# Editing a minibinder against Medicago Pif1

The starting design is a 77-residue helical minibinder that lays its first two helices across strands and loops of its target, a putative Pif1 DNA helicase from Medicago truncatula (the sequence may cover just one domain). Every structure and outcome here comes from computation, with no assay behind it.

Target: MLDMVPGEEKVYLSYDSPDERNVRGDAMDDVHTPEFLNTIVASGLPNHKLRLKEGVPVMLLRNLDTKNGLCNGTRLIITRMGRYVLEGKVISESNVGDRVFIPRLSLSPSDVRIPFKFQRKQFSLAV

Starting design: SREEVARELAEILREIASSNTSISQLKSVFSALPSLMGDDSEEVREQAELFEAAVERGNTRRAVEILLEFVVRILRN

This is the structural model for those sequences.
Amino acid sequence: MLDMVPGEEKVYLSYDSPDERNVRGDAMDDVHTPEFLNTIVASGLPNHKLRLKEGVPVMLLRNLDTKNGLCNGTRLIITRMGRYVLEGKVISESNVGDRVFIPRLSLSPSDVRIPFKFQRKQFSLAV
Amino acid sequence: SREEVARELAEILREIASSNTSISQLKSVFSALPSLMGDDSEEVREQAELFEAAVERGNTRRAVEILLEFVVRILRN
Repeated sequence: MLDMVPGEEKVYLSYDSPDERNVRGDAMDDVHTPEFLNTIVASGLPNHKLRLKEGVPVMLLRNLDTKNGLCNGTRLIITRMGRYVLEGKVISESNVGDRVFIPRLSLSPSDVRIPFKFQRKQFSLAV
Repeated sequence: SREEVARELAEILREIASSNTSISQLKSVFSALPSLMGDDSEEVREQAELFEAAVERGNTRRAVEILLEFVVRILRN
């Protein structure tokens, strides 16, 4: 539980917007406000509200740099929480102990059940 | 802002310089620079591409030079 980890909590809110590639979605874009998009939950998509503390284990949701061990499913301990870049230490697989840096990314859901495309700018992590 | 991103990168660079961490660990950060800075200019994209190329060639000195020159330019303006 995050509450049991000592230290100051930081909250990272995503920036969500309709994807410009929604050609047929012009009227849909008027309805799909950031407030609505913020509520969307999808497998493999980081949450709108991401709550973190130093020392918290997290899991990477995207392949960021597979040659350096930053793959979908890689587990990290958060060691430093910047505004734009997180620092972590790898705790799984062959890269245990490596210091890594995770940026915010513009992400879109891969779930076909979502009938429109949007972008979520957020760290690609799950707690 | 561009300045806040550059300051954060400068802090990370100082941390890397004082440790055994490879500069290649910043590749994902540099690839995200246009998004992080909100600046889709050709200059920002070019610097990110030059950095990535230097890292891919194993030219650590050049990769550090690219990053430092970029950060210094932003913070001086």

On binder helix 1, E4 and V5 rest against target Y84, and E8 hydrogen-bonds to the target backbone at R83, Y84 and V85. Farther along, binder E15 forms salt bridges with target R80 and R99, close to the target's acidic E87.

Binder I12, I16, L26 and V29 cover a hydrophobic patch around target V85 and F101. On helix 2, binder A32 and L36 meet target P103, while binder K27 pairs with target D65.

## 1. Positions 15 and 19

The first candidate models E to R at position 15 and S to D at position 19, and it appears to enhance predicted binding.

Binder R15 gives up the salt bridges to target R80 and R99 and pairs with E87 instead, lying against R80 despite their like charge. Binder D19 turns a hydrogen bond to target R99 into a salt bridge, while binder E11 loses target R80. The new charges may suit this mixed patch better. Both edits carry forward.

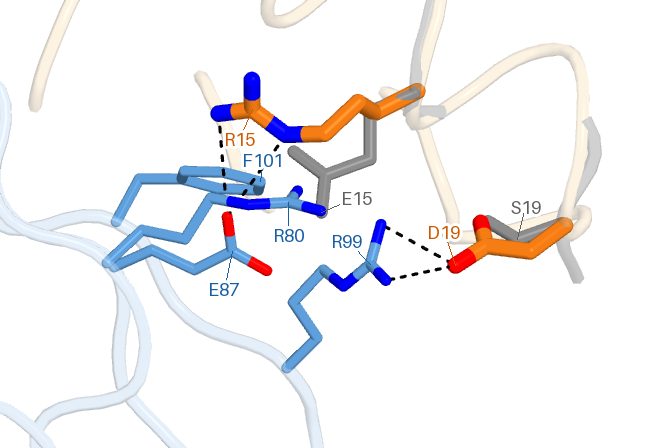
E to R at 15 and S to D at 19, with old side chains gray, new ones orange, and target R80, E87, R99 and F101 blue. Each close-up shows one of several predicted models, with close polar atoms joined by dashes; some don't hold up in repeat predictions, and the text doesn't count them.

## 2. Positions 12 and 15

With I to M at position 12 and R to K at position 15, the candidate is predicted to rank far below the incumbent.

Binder M12 still covers target V85 and F101, and K15 keeps the bridge to target E87 while leaning on R99 instead of R80. Such similar contacts do not explain so large a drop.

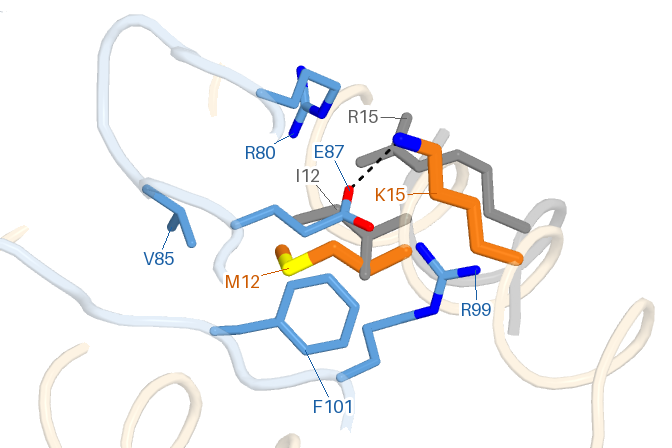
I to M at 12 and R to K at 15, with target R80, V85, E87, R99 and F101.

## 3. Positions 5 and 27

Placed in the incumbent, V to S at position 5 and K to R at position 27 shift predicted binding very unfavorably.

Binder V5 had rested on target Y84, and K27 had paired with target D65. The candidate cannot be placed reliably. Losing valine's nonpolar surface against the tyrosine is a plausible cause, since arginine preserves the charge at 27.

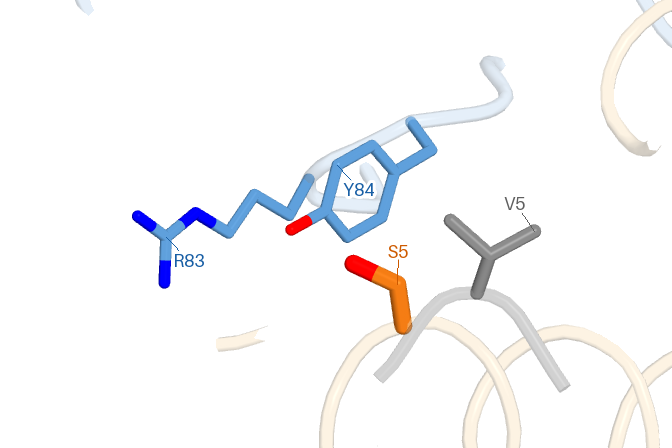
V to S at 5, overlaid on the incumbent's pose, with target R83 and Y84.

## 4. Positions 15 and 25

Here the edits are R to H at position 15 and Q to M at position 25, and they appear to impair modeled binding severely.

Binder H15 hydrogen-bonds to target R99 but loses the E87 bridge, perhaps because histidine is short and mostly neutral. Binder M25 keeps target F101 and trades N68 for R99, while binder S24 also lets go of target N68.

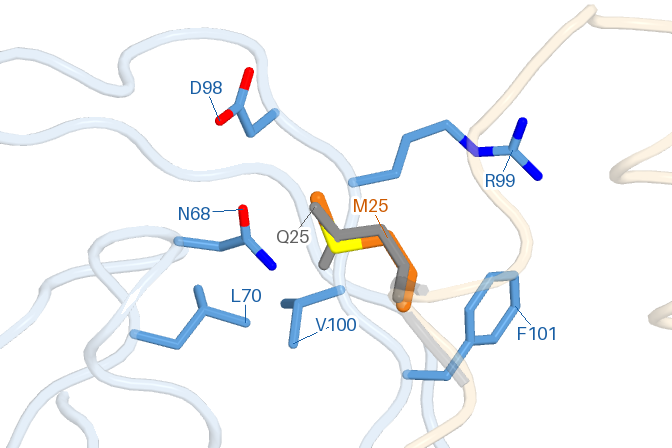
Q to M at 25, with target N68, L70, D98, R99, V100 and F101.

## 5. Positions 25 and 29

With Q to E at position 25 and V to I at position 29, the expected rank is below the incumbent.

Binder E25 leaves target N68 and gains a salt bridge to R99. Binder I29 keeps target V85 and F101 but loses P103, and binder T21 and S24 lose their contacts with target R99 and N68, respectively. The larger isoleucine may fit less well, though its effect is not isolated.

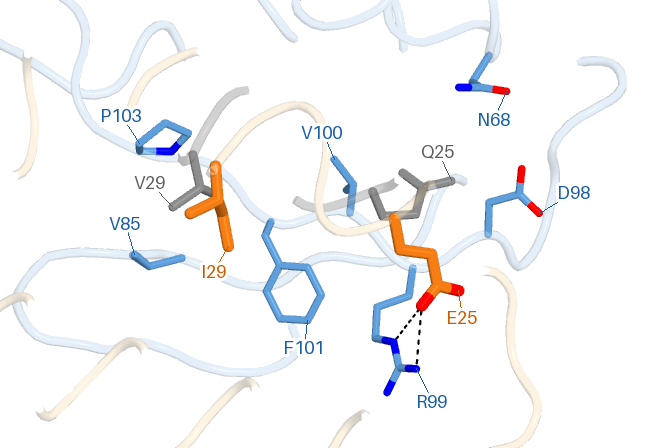
Q to E at 25 and V to I at 29, with target N68, V85, R99, F101 and P103.

## 6. Positions 8 and 19

Putting E to D at position 8 and D to T at position 19 into the incumbent lowers predicted binding sharply.

Binder D8 retains the backbone hydrogen bonds but, being shorter, no longer lies against target Y84. Neutral T19 touches target R99 without a salt bridge, and binder K27 loses target D65. Any of these losses could contribute.

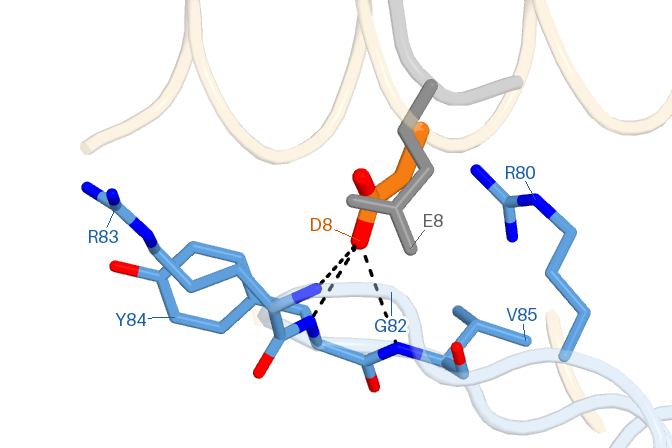
E to D at 8, with target R80, G82, R83, Y84 and V85.

## 7. Positions 25 and 34

This candidate models Q to E at position 25 and P to R at position 34, and it appears to enhance computed binding.

Binder E25 again bridges to target R99, while position 34 makes no lasting contact before or after. The pose shifts: binder E8 and L9 gain target V85, and binder V5 reaches target P103. Binder S1, E4 and D19 lose polar links to target Y84, R83 and R99, respectively.

Since E25 also appeared in the losing candidate 5, removing a proline from helix 2 may be what helps, perhaps by letting the helix settle differently. Both edits carry forward.

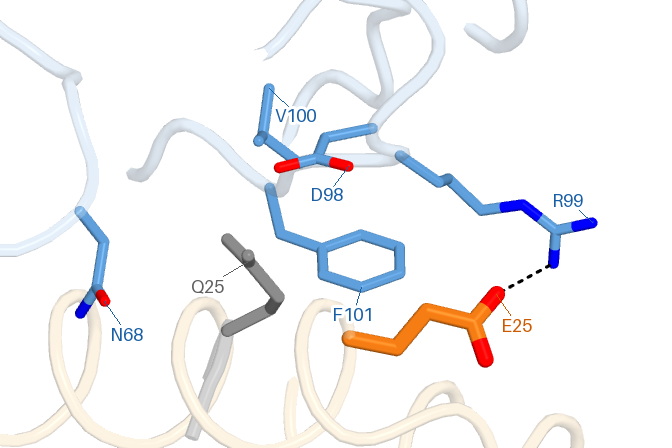
Q to E at 25, with target N68, D98, R99, V100 and F101.

## 8. Positions 32 and 36

With A to F at position 32 and L to K at position 36, the prediction falls far below the incumbent.

Where alanine met only target P103, binder F32 also reaches target V85, F101 and I102. Binder K36 replaces a glancing contact with a hydrogen bond to the target's R104 backbone. Binder V5, E25 and S35 each lose packing, so the bulky ring may be displacing its neighbors.

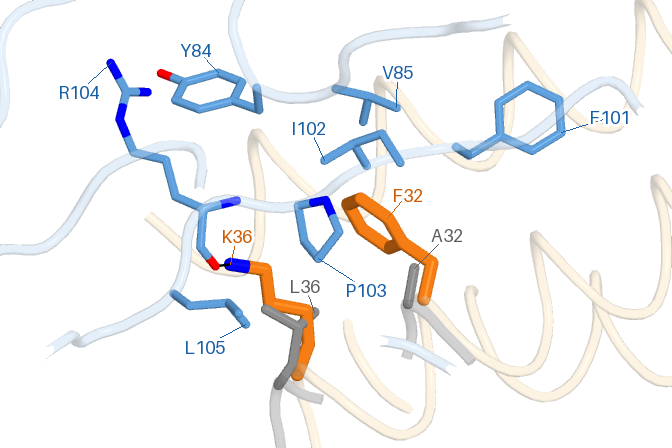
A to F at 32 and L to K at 36, with target V85, F101, I102, P103, R104 and L105.

## 9. Positions 8 and 15

In the incumbent, E to Q at position 8 and R to N at position 15 shift expected binding steeply downward.

No dependable pose emerges. Both edits remove a charge: glutamine probably holds the target's R83 to V85 backbone less well than a carboxylate, and asparagine cannot form a salt bridge with target E87.

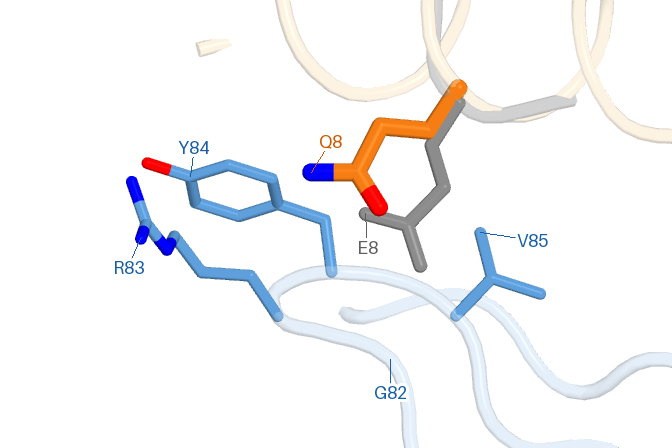
E to Q at 8, overlaid on the incumbent's pose, with target G82, R83, Y84 and V85.

## 10. Positions 16 and 75

Modeled here are I to L at position 16 and L to R at position 75, which appear to leave predicted binding about the same.

Binder L16 meets target F101 as isoleucine did, suggesting that either aliphatic shape serves. Position 75, on helix 4, has no persistent target contact either way. Binder E25 slips off target F101. Neither edit is kept.

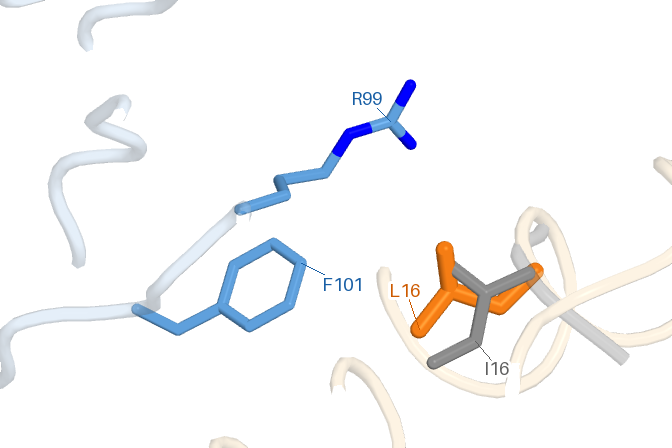
I to L at 16, with target R99 and F101.

## 11. Positions 12 and 25

With I to D at position 12 and E to W at position 25, the computed rank is far below the incumbent.

The candidate's placement is uncertain. Aspartate would put a charge where binder I12 covered hydrophobic target V85 and F101, and tryptophan forfeits the salt bridge to target R99. Either could be costly.

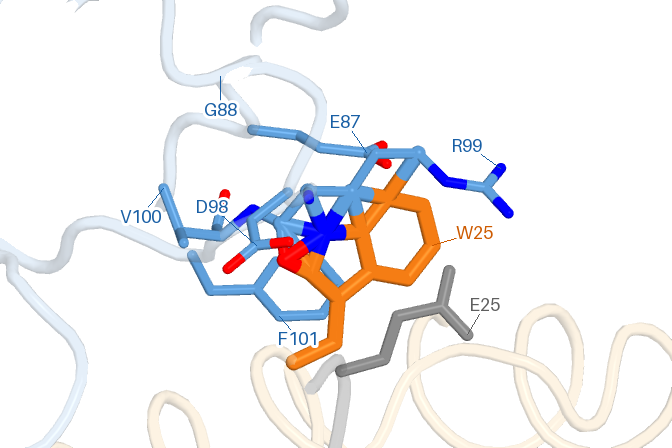
E to W at 25, with target E87, G88, D98, R99, V100 and F101.

## 12. Positions 9 and 25

Introducing L to E at position 9 and E to R at position 25 shifts modeled binding very unfavorably.

Without a trustworthy pose, only the old contacts offer clues. Binder L9 lay against target V85, an unlikely home for a carboxylate, and arginine at 25 would face target R99 with a like charge.

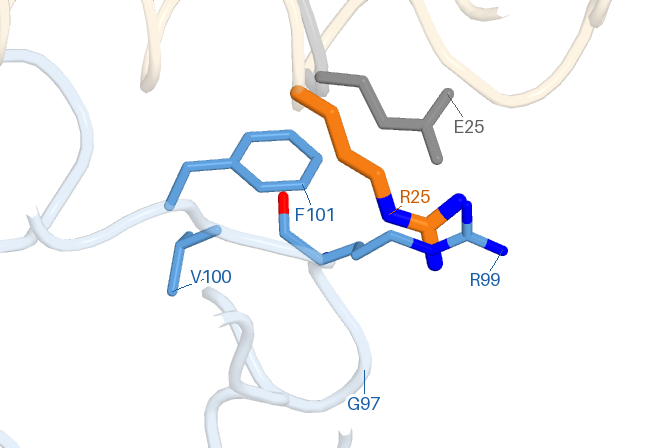
E to R at 25, overlaid on the incumbent's pose, with target G97, R99, V100 and F101.

## 13. Positions 4 and 8

This candidate carries E to V at position 4 and E to D at position 8, and it appears to impair predicted binding greatly.

Binder V4 touches target R83 and Y84 but loses the hydrogen bond to the tyrosine. Binder D8 keeps its backbone bonds yet no longer nestles against target Y84 and V85. Together with candidate 6, this suggests that glutamate's length matters at 8.

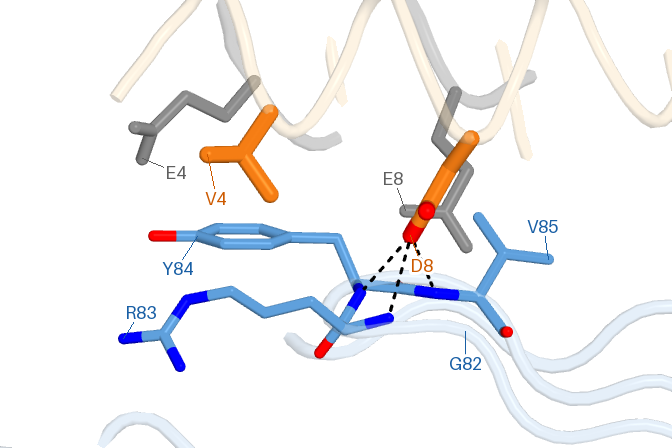
E to V at 4 and E to D at 8, with target G82, R83, Y84 and V85.

## 14. Positions 8 and 15

With E to Y at position 8 and R to L at position 15, the binder is expected to rank far below the incumbent.

Its position on the target is unresolved. The edits remove both the carboxylate that held the target's R83 to V85 backbone and the partner for target E87, and nonpolar surface seems a poor substitute.

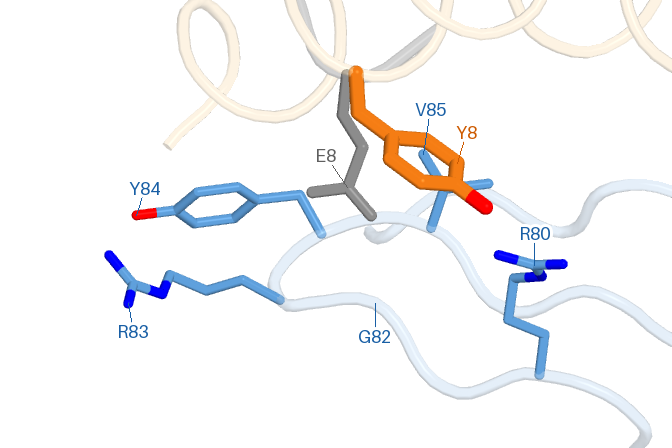
E to Y at 8, overlaid on the incumbent's pose, with target R80, G82, R83, Y84 and V85.

## 15. Positions 5 and 27

Set into the incumbent, V to F at position 5 and K to L at position 27 reduce computed binding sharply.

Binder F5 adds target V85 to its contacts with Y84 and P103, and binder L27 settles against target N68, which lysine only grazed. Binder S1 and E4 regain polar contacts, but S31 and S35 lose target L64, D65 and L105. The binder may be gaining on helix 1 at the expense of helix 2.

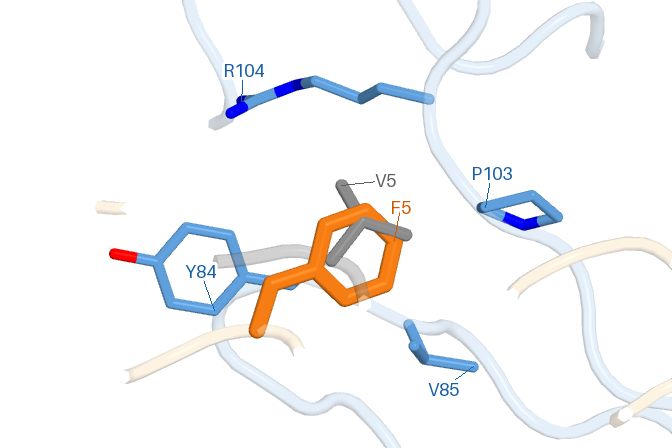
V to F at 5, with target Y84, V85, P103 and R104.

## 16. Positions 15 and 27

The edits modeled are R to M at position 15 and K to M at position 27, and they appear to weaken predicted binding severely.

No reliable placement results. Binder K27 only brushed target D65 and N68, so losing the bridge from binder R15 to target E87 seems the likelier cause.

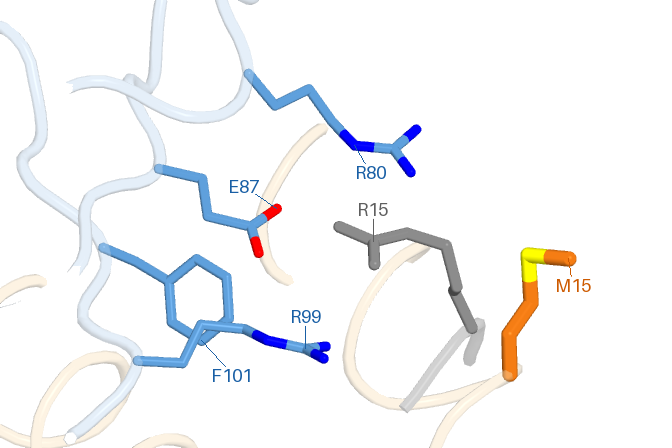
R to M at 15, overlaid on the incumbent's pose, with target R80, E87, R99 and F101.

## 17. Positions 27 and 55

With K to R at position 27 and V to A at position 55, the candidate is predicted to rank above the incumbent.

Binder R27 skims target D65 and N68 as lysine did, and position 55, on helix 3, has no consistent target contact. Binder S24 gains a hydrogen bond to target D98, while binder E25 loses target F101. These small changes do not clearly explain the gain. Both edits are kept.

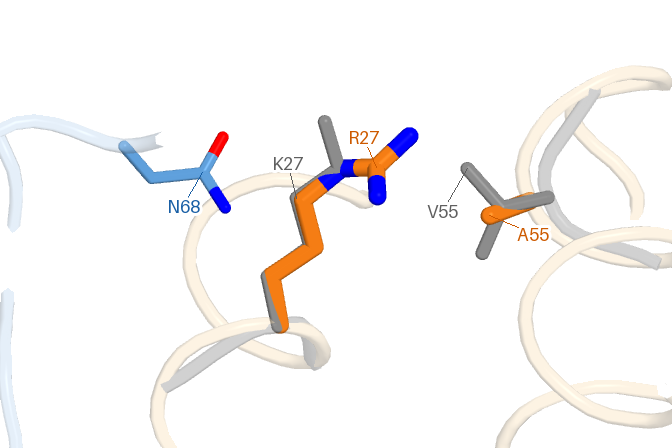
K to R at 27 and V to A at 55, with target N68.

## The final design

Candidate 17 is the overall best, with a confidently modeled interface and far better predicted binding than the start. It carries the new residues R15, D19, E25, R27, R34 and A55.

Final design: SREEVARELAEILRRIASDNTSISELRSVFSALRSLMGDDSEEVREQAELFEAAAERGNTRRAVEILLEFVVRILRN

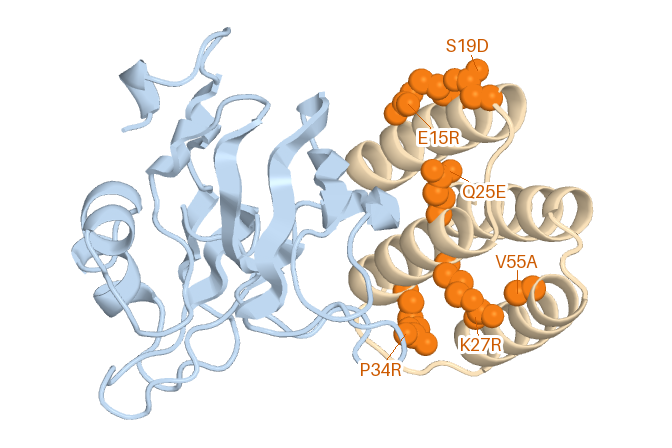
The final complex, with the target pale blue, the binder pale orange, and side chains that differ from the start as orange spheres.

## What this target wants from a binder

Because the edits came in pairs, preferences at single positions are inferences. On helix 1, the predictions favor glutamate at binder position 8, long enough to hold the target's R83 to V85 backbone while lying against Y84. They also favor arginine at 15, facing target E87. Every candidate replacing either residue fares far worse, even with aspartate at 8 or lysine at 15.

Over target Y84, V85, F101 and P103, they favor aliphatic side chains at binder positions 5, 9, 12, 16 and 29, and a small one at 32. Helix 2 does best with glutamate at 25 facing target R99, combined with arginine in place of proline at 34. Binder R27 and A55 are favored together, for reasons that remain unclear.

The predictions argue against acids at binder positions 9 and 12, bulky rings at 5 and 32, serine at 5, and tryptophan or arginine at 25.